Designing a minibinder against a Propioniciclava histidine phosphatase

The target is a histidine phosphatase family protein from Propioniciclava, possibly a single domain of the full protein. Its binding site is built mostly from loops, with contributions from helices and a strand.

Target sequence: MSSSPRFTFVRHGQCVANAQGRVVGQLDSPLTTLGYTQAEGAAVRLAGRRDLTAVITSDLQRAHATARIIAGVLDLPLFVEPGLREQHFGSMQGELFGDLTASSPGREHINEVRWGGGESVADVYARVLDTFVRIEAAHPGPVVLVTHGHVIQIGMSLLRGHGARDIEWFDLPNGGIVNAPPPVPAT

The starting binder has 67 residues: NDAIEMLAQLFFQWRGLKDFERNVRDDLDADDDDDDDDDEREEQLRILRRQRRQLRARIDRIIRYLD

Folding the sequences together gives this model.
């Protein structure tokens, strides 16, 4: 029998700021009606996963609301982990993607640039590493992690053994599900 | 330096507009039988595709400058 993925990531359903084309970050944007439908769809797609032991979520309301639906359908306990919050984009949060201007001091690598006094990609990478260690220590079985786009993309690169400067970006829709890769051998 | 900072912002913006395009498409797919909203969303998709092409051209120019 093949082992189940240790983490199953779910990106929250569409929020209001997503629908407006705005940078969300750690702004507490609520789900849209479509966002709730997407959360229900994710829950249905996970309903056959009898290996799962818990749902763990970012405390931002769009992720928490998505996670409540999933936990309800799967009949699993729900836990909150603030380390799963989206990248903080500082003063850029709420801006239209079409209107952005850069204001952060220069760095040696694009993944080390902090915009508007927020987090860099490298900052998120370090936070996500610490967060995964805590989750693994507290939850011995396979779990669902309901979180955000950049956290999932950075987390997947981390789990594939890439460093903070070597993030592999991929398309991830709202309500999308991504399974963690098999563990990288320690030897 | 200013070029690295600009490139970082432009890539973020390009990815964000791609995600927004998907959201507009998802909204279009979710609405039944409302022709006025469909036309507006299809025009928005055309605008977003143009914006992303222009942004990609700016990214490519900066990359060539750094080479």
């Amino acid at each position: 029998m093949s082992s189940s993925p240790r983490f199953t990531f779910v990106r929250h359903g569409q929020c209001v700021a997503n629908a407006q084309g705005r940078v969300v970050g750690q702004l507490d944007s609520p789900l849209t009606t479509l966002g709730y439908t997407q959360a229900e769809g994710a829950a249905v797609r996970l309903a056959g996963r009898r290996d799962l032991t818990a749902v763990i979520t970012s405390d931002l309301q769009r992720a928490h609301a998505t996670a409540r639906i999933i936990a309800g359908v799967l009949d699993l306990p729900l836990f909150v982990e603030p380390g799963l919050r989206e990248q903080h984009f500082g003063s850029m949060q709420g801006e239209l993607f079409g209107d952005l201007t850069a204001s952060s001091p220069g760095r040696e690598h694009i993944n080390e640039v902090r915009w508007g006094g927020g987090e860099s990609v490298a900052d998120v990478y370090a936070r996500v590493l610490d967060t995964f260690v805590r989750i693994e220590a507290a939850h011995p079985g396979p779990v669902v992690l309901v979180t955000h786009g950049h956290v999932i993309q950075i987390g997947m690169s981390l789990l594939r053994g890439h460093g903070a400067r070597d993030i592999e970006w991929f398309d991830l829709p709202n309500g999308g599900i991504v399974n963690a890769p098999p563990p990288v051998p320690a030897t | 330096n200013d070029a690295i900072e600009m490139l970082a912002q432009l890539f973020f913006q390009w990815r964000g507009l791609k995600d927004f395009e998907r959201n507009v498409r998802d909204d279009l797919d979710a609405d039944d039988d409302d022709d006025d909203d469909d036309d507006e969303r299809e025009e928005q998709l055309r605008i977003l595709r143009r914006q992303r092409r222009q942004l990609r051209a700016r990214i490519d120019r900066i990359i060539r400058y750094l080479d």

All structures and outcomes here are computed, so scoring above or below refers to predicted interface quality, untested by experiment.

The binder lays its first helix across the site. The early turns meet a hydrophobic patch that includes target Phe97, Leu100, Ile110 and Trp115, and the later turns reach the polar target residues Arg11, Gln14, Asp171 and Asn174. Each candidate is made from, and compared with, the parent sequence, meaning the best design so far.

The first candidate, D19Y, scores far below the parent sequence. Binder Asp19 forms a salt bridge with target Arg11, and with tyrosine there the binder cannot be placed reliably. Losing the charge pair and adding a bulky ring could both contribute.

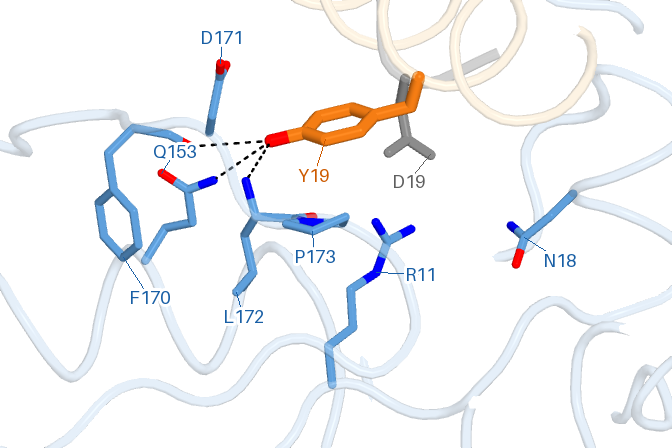
D19Y near target Arg11, Asn18 and Asp171, with the old side chain in gray, the new one in orange and target residues in blue. Throughout, dashed lines are the polar contacts of just the one model drawn; a bond that most other predictions lack is treated as absent in the text.

Q44L scores about level with the parent sequence and is not kept. Position 44 lies on the binder's second helix, where neither glutamine nor leucine makes lasting contact with the target. Small contact shifts at binder Glu5 and Asn23 have no evident net effect.

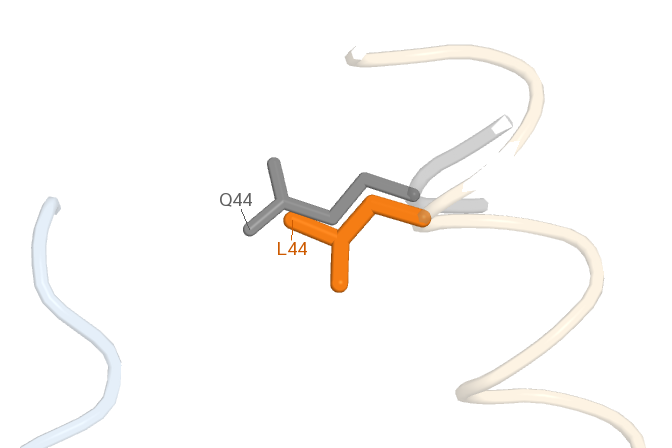
Q44L, with no target residue close enough to be drawn.

With F12Y+D19R+F20N, the candidate falls far below the parent sequence, and its docking is uncertain. Binder Phe12 had sat among target Val23, Phe89, Phe97, Leu100, Trp115 and His150, a largely nonpolar setting for an added hydroxyl. Binder Arg19 would face target Arg11 with a like charge, and Asn20 removes the ring that lay against target Gln20 and Gly21. Any of these could be responsible.

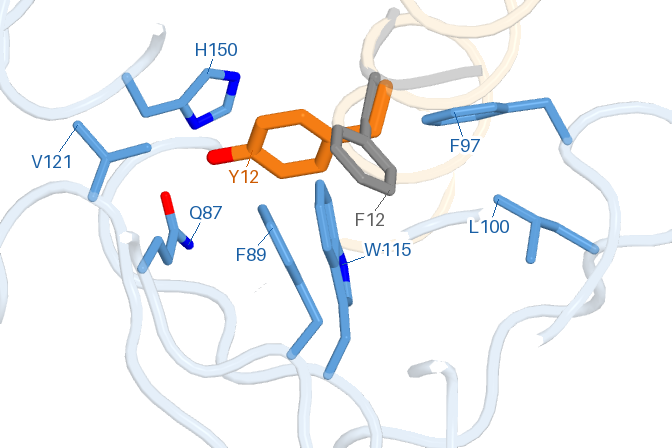
F12Y laid onto the parent pose, among target Phe89, Phe97, Leu100, Trp115 and His150.

Q13L scores below the parent sequence. Binder Gln13 hydrogen-bonds to the backbone of target Phe97 and touches Phe97 and Leu100. Leucine reaches target Leu100 and Thr101 but cannot make that bond, and contacts rearrange along the start of the helix. The amide probably helps hold the helix in register.

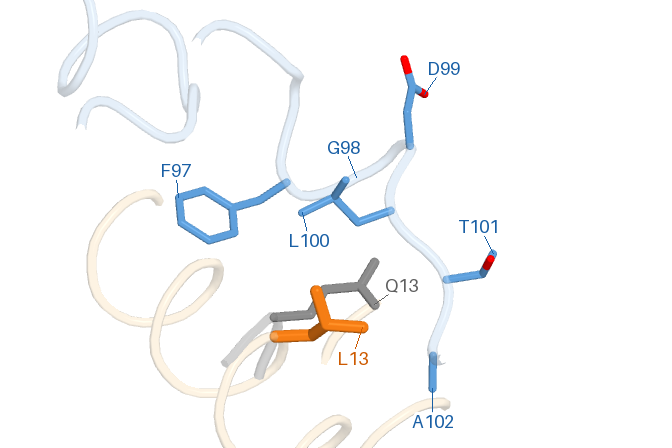
Q13L beside target Phe97, Leu100 and Thr101.

L17R lands far below the parent sequence. Binder Leu17 rests against target Phe97, whereas the arginine version has no well-defined binding position. A long, charged side chain seems a poor substitute for compact hydrophobic cover on that ring.

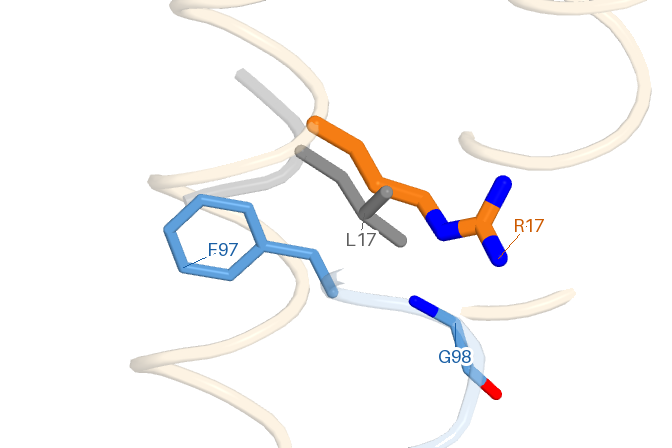
L17R next to target Phe97 and Gly98.

The candidate G16S+F20V+R22E also scores far below the parent sequence, with no dependable model of the complex. Binder Gly16 only grazed target Phe97, while Phe20 covered target Gln20 and Gly21. Binder Arg22 paired with target Asp171 and leaned on Pro173, so glutamate would turn an attraction into a repulsion. That is a plausible cause, but the edits cannot be separated.

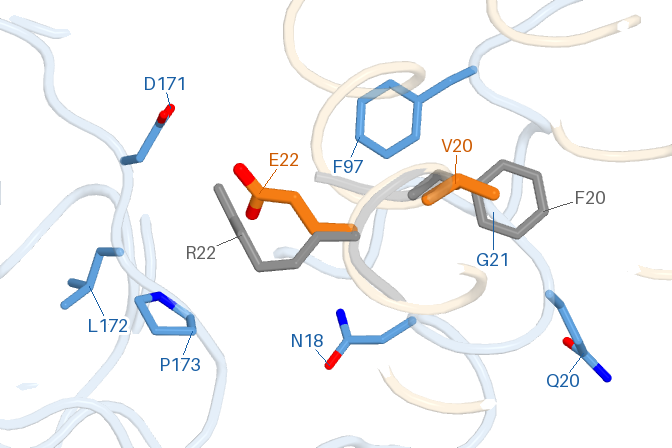
F20V and R22E laid onto the parent pose, near target Gln20, Gly21, Asp171 and Pro173.

F12L+F20Y+D27N scores above the parent sequence and takes its place. Binder Leu12 keeps target Phe89, Phe97, Leu100 and Trp115, giving up Val23 and His150. Binder Tyr20 still covers target Gln20 and Gly21, and Asn27 retains the hydrogen bond to target Gln14 without the charge. Binder Glu5 also picks up target Ala102. Each edit preserves much of the old chemistry, and the contacts do not reveal which one helps.

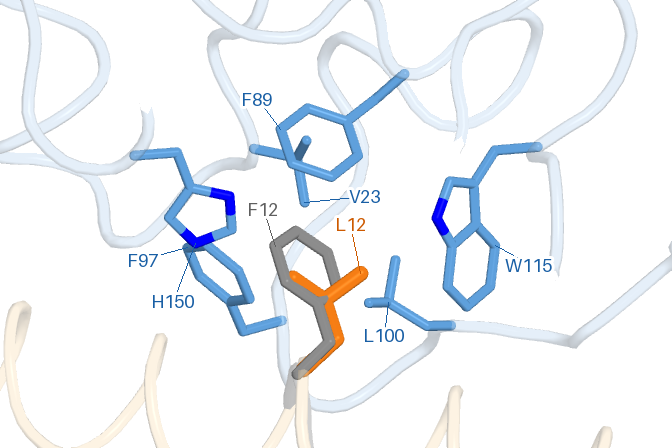
F12L among target Val23, Phe89, Phe97, Leu100, Trp115 and His150.

D19Y+Y20A+N27L drops far below the new parent sequence and leaves the binder's position unresolved. It removes the side chains that paired with target Arg11, covered target Gln20 and Gly21, and hydrogen-bonded to target Gln14. D19Y was already very costly alone, so little can be inferred about the other edits.

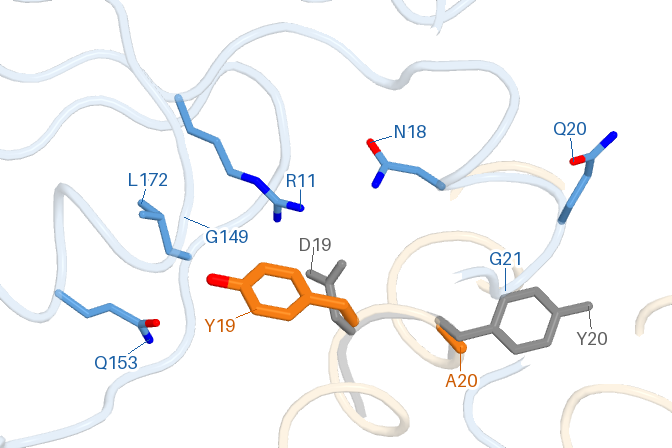
D19Y and Y20A laid onto the parent pose, near target Arg11, Gln20 and Gly21.

Y20H scores below the parent sequence. Histidine still touches target Gly21 but loses Gln20. Glycine leaves its backbone exposed for a flat ring to lie on, and the smaller, more polar imidazole probably covers this surface less well.

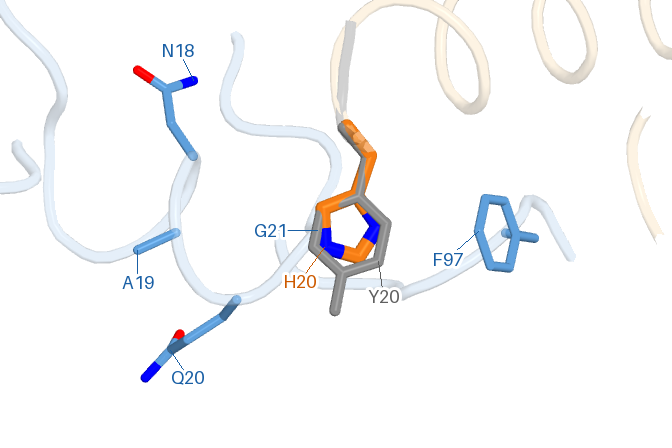
Y20H beside target Gln20 and Gly21.

For Y20L, the score is far below that of the parent sequence. With tyrosine's contacts to target Gln20 and Gly21 at stake, leucine yields no trustworthy docking. Together with the histidine result, this suggests that a broad aromatic face matters more here than hydrophobicity alone.

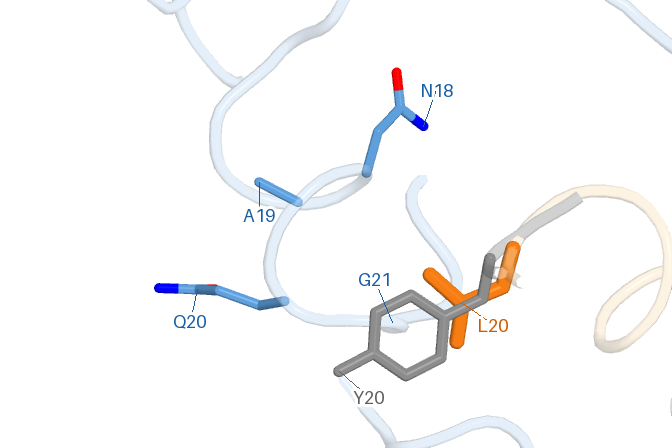
Y20L laid onto the parent pose, by target Asn18, Gln20 and Gly21.

N23L+D26A+N27K scores far below the parent sequence, and the complex is poorly determined. Binder Asn23 had hydrogen-bonded to target Gln14 and Asn174 and touched Asn18, while Asn27 also bonded to Gln14. Binder Asp26 merely brushed target Leu34 and Gln38. Disrupting the amide network is the likeliest explanation, though no edit is isolated.

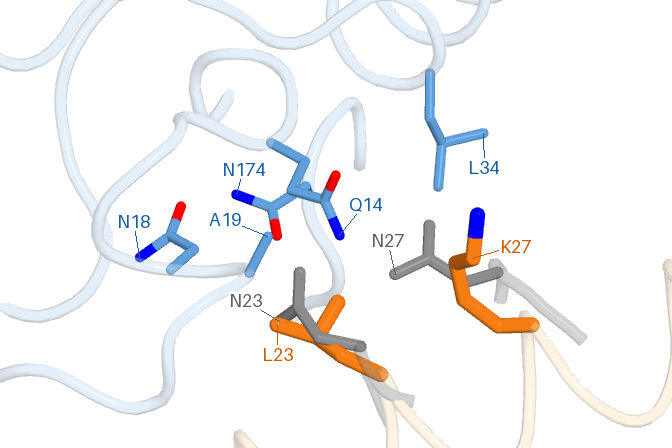
N23L and N27K near target Gln14, Asn18 and Asn174.

E5Y+A8L+N23T comes out far below the parent sequence, again without a settled binding mode. Binder Glu5 had hydrogen-bonded to the backbone of target Ser103 and Ser104. Binder Ala8 fitted against target Ile110, Val113 and Trp115, where leucine may be too large. Threonine at binder position 23 may also be too short to reach target Gln14 and Asn174. The blame could be shared.

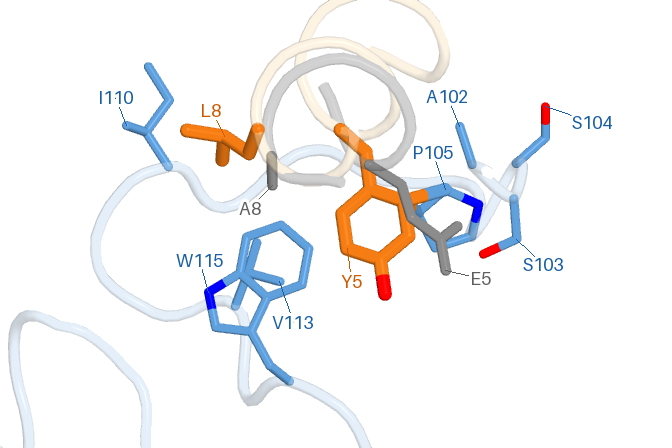
E5Y and A8L near target Ser103, Ser104, Ile110, Val113 and Trp115.

Q9L scores above the parent sequence and is carried forward. In the parent, binder Gln9 hydrogen-bonds to the backbone of target Leu100 and Ala102, and touches both along with Thr101 and Trp115. Leucine gives up the bonds and keeps Leu100 and Trp115. A compact nonpolar side chain apparently suits these neighbors better, perhaps because burying an amide costs more than its bonds repay.

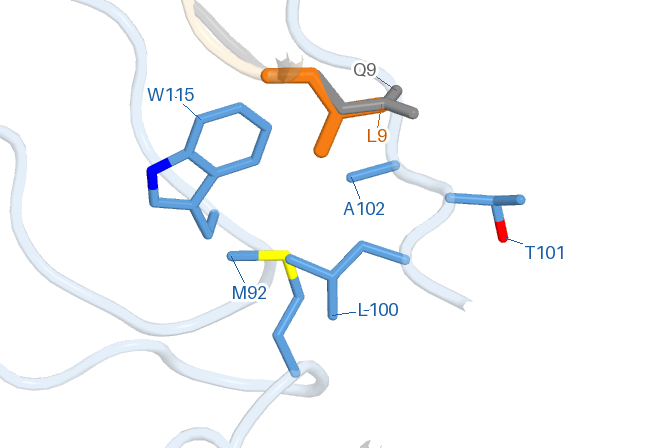
Q9L beside target Leu100, Thr101, Ala102 and Trp115.

N27H scores below the parent sequence. The hydrogen bond from binder Asn27 to target Gln14 disappears, and histidine rests on target Leu34 instead. Aspartate and asparagine both make that bond, and the new contact seems not to make up for it.

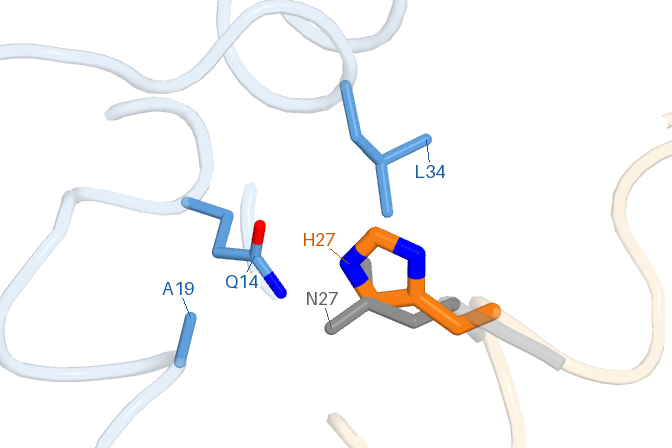
N27H near target Gln14, Ala19 and Leu34.

The candidate L9F+D19Q+Y20N sits far below the parent sequence, with no reliable placement on the target. It enlarges the side chain against target Leu100 and Trp115, neutralizes the partner of target Arg11, and takes the ring off target Gln20 and Gly21. The last two changes echo earlier losses, so this says little about binder Phe9 itself.

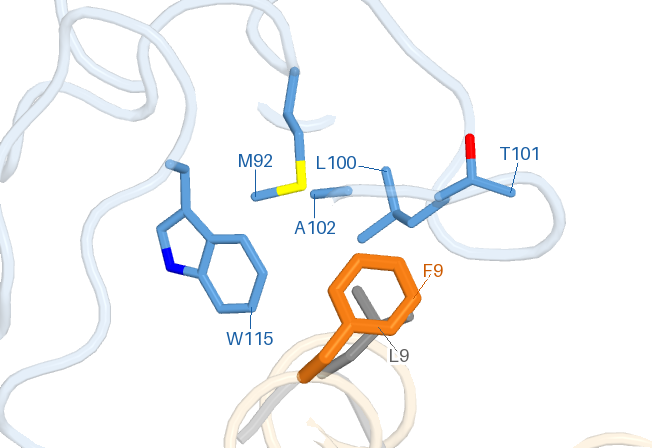
L9F laid onto the parent pose, near target Met92, Leu100 and Trp115.

A30S scores roughly even with the parent sequence, which is retained. Alanine and serine at this binder position both just skim target Leu34, so the hydroxyl appears to add little. Binder Glu5 loses a contact with target Ser103, to no clear effect.

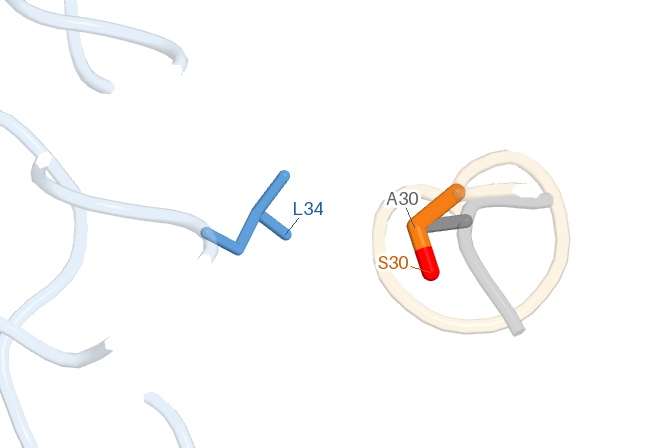
A30S beside target Leu34.

L7F+L9F+R15K scores far below the parent sequence. Binder Phe7 meets target Ile110 more fully than leucine did, Phe9 adds target Thr101 and Ala102 to Leu100 and Trp115, and Lys15 stays on target Trp169 as arginine did. Elsewhere contacts both form and break, with binder Ile4 losing target His109 and Ala8 losing target Val113. The larger rings may nudge the helix out of position, but the contacts do not clearly explain so large a drop.

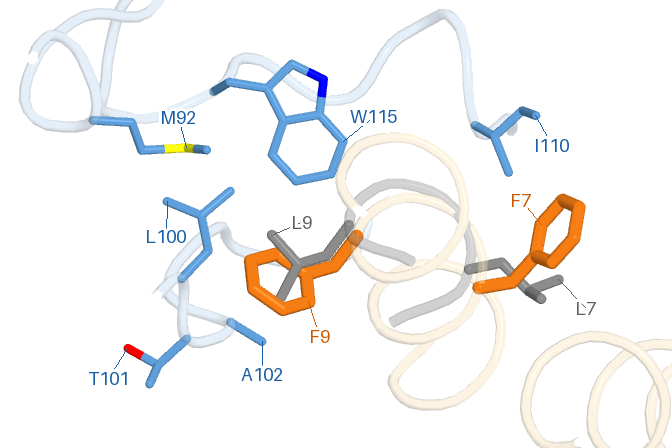
L9F and L7F near target Leu100, Thr101, Ala102, Ile110 and Trp115.

N1S+E5V+D39R scores above the parent sequence and replaces it. Binder Asn1 was only marginally in contact with target Gly106 and Arg107, whereas Ser1 makes a backbone-to-backbone hydrogen bond with Arg107. Binder Val5 trades glutamate's bonds to the backbone of target Ser103 and Ser104 for packing against Ser104, Val113 and Trp115. Position 39, on the binder's second helix, has no persistent target contact before or after. Extending the hydrophobic face is an appealing explanation, although no single edit can be credited.

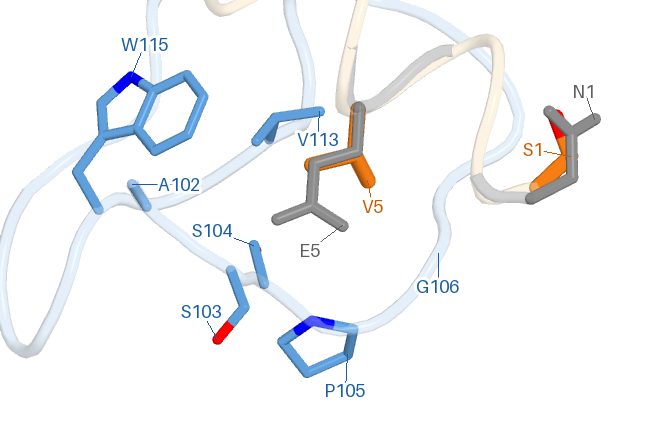
E5V and N1S near target Ser104, Gly106, Val113 and Trp115.

That candidate is the best overall. It carries N1S+E5V+Q9L+F12L+F20Y+D27N+D39R, scores far above the starting design, and has a confidently predicted interface.

Final sequence: SDAIVMLALLFLQWRGLKDYERNVRDNLDADDDDDDDDREREEQLRILRRQRRQLRARIDRIIRYLD

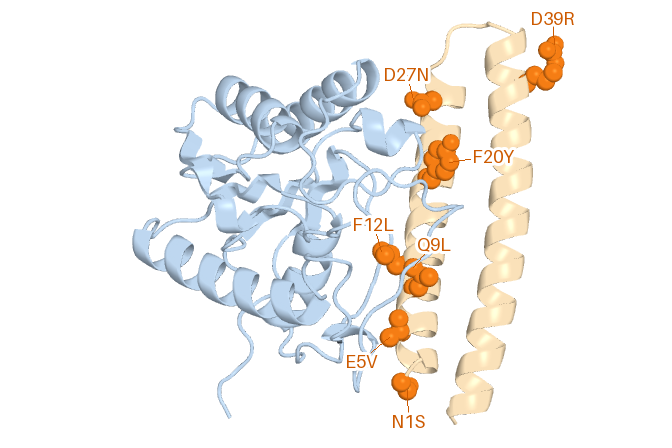
The final complex, with the target in pale blue, the binder in pale orange and side chains that differ from the start as orange spheres.

The predictions favor a helix that is hydrophobic in its early turns and precisely polar in its later ones. Binder Ile4, Val5, Ala8, Leu9, Leu12 and Leu17 cover the target patch around Phe89, Phe97, Leu100, Ile110, Val113 and Trp115. Small to medium aliphatic side chains suit it, with the clearest evidence for leucine at 9 and 17. Candidates with added bulk here fare poorly, though always with other edits present. Binder position 20 favors phenylalanine or tyrosine over target Gln20 and Gly21.

Among the polar contacts, the models favor binder Gln13 on the backbone of target Phe97, Asp19 against target Arg11, and Asn23 and Asn27 on target Gln14. Binder Lys18 and Arg22 pair with target Asp171 in the final model, though neither was tested alone. The predictions argue against breaking these pairings, putting arginine at binder position 17, or shrinking the ring at 20, and they show little to gain from the peripheral edits tried at 30 and 44.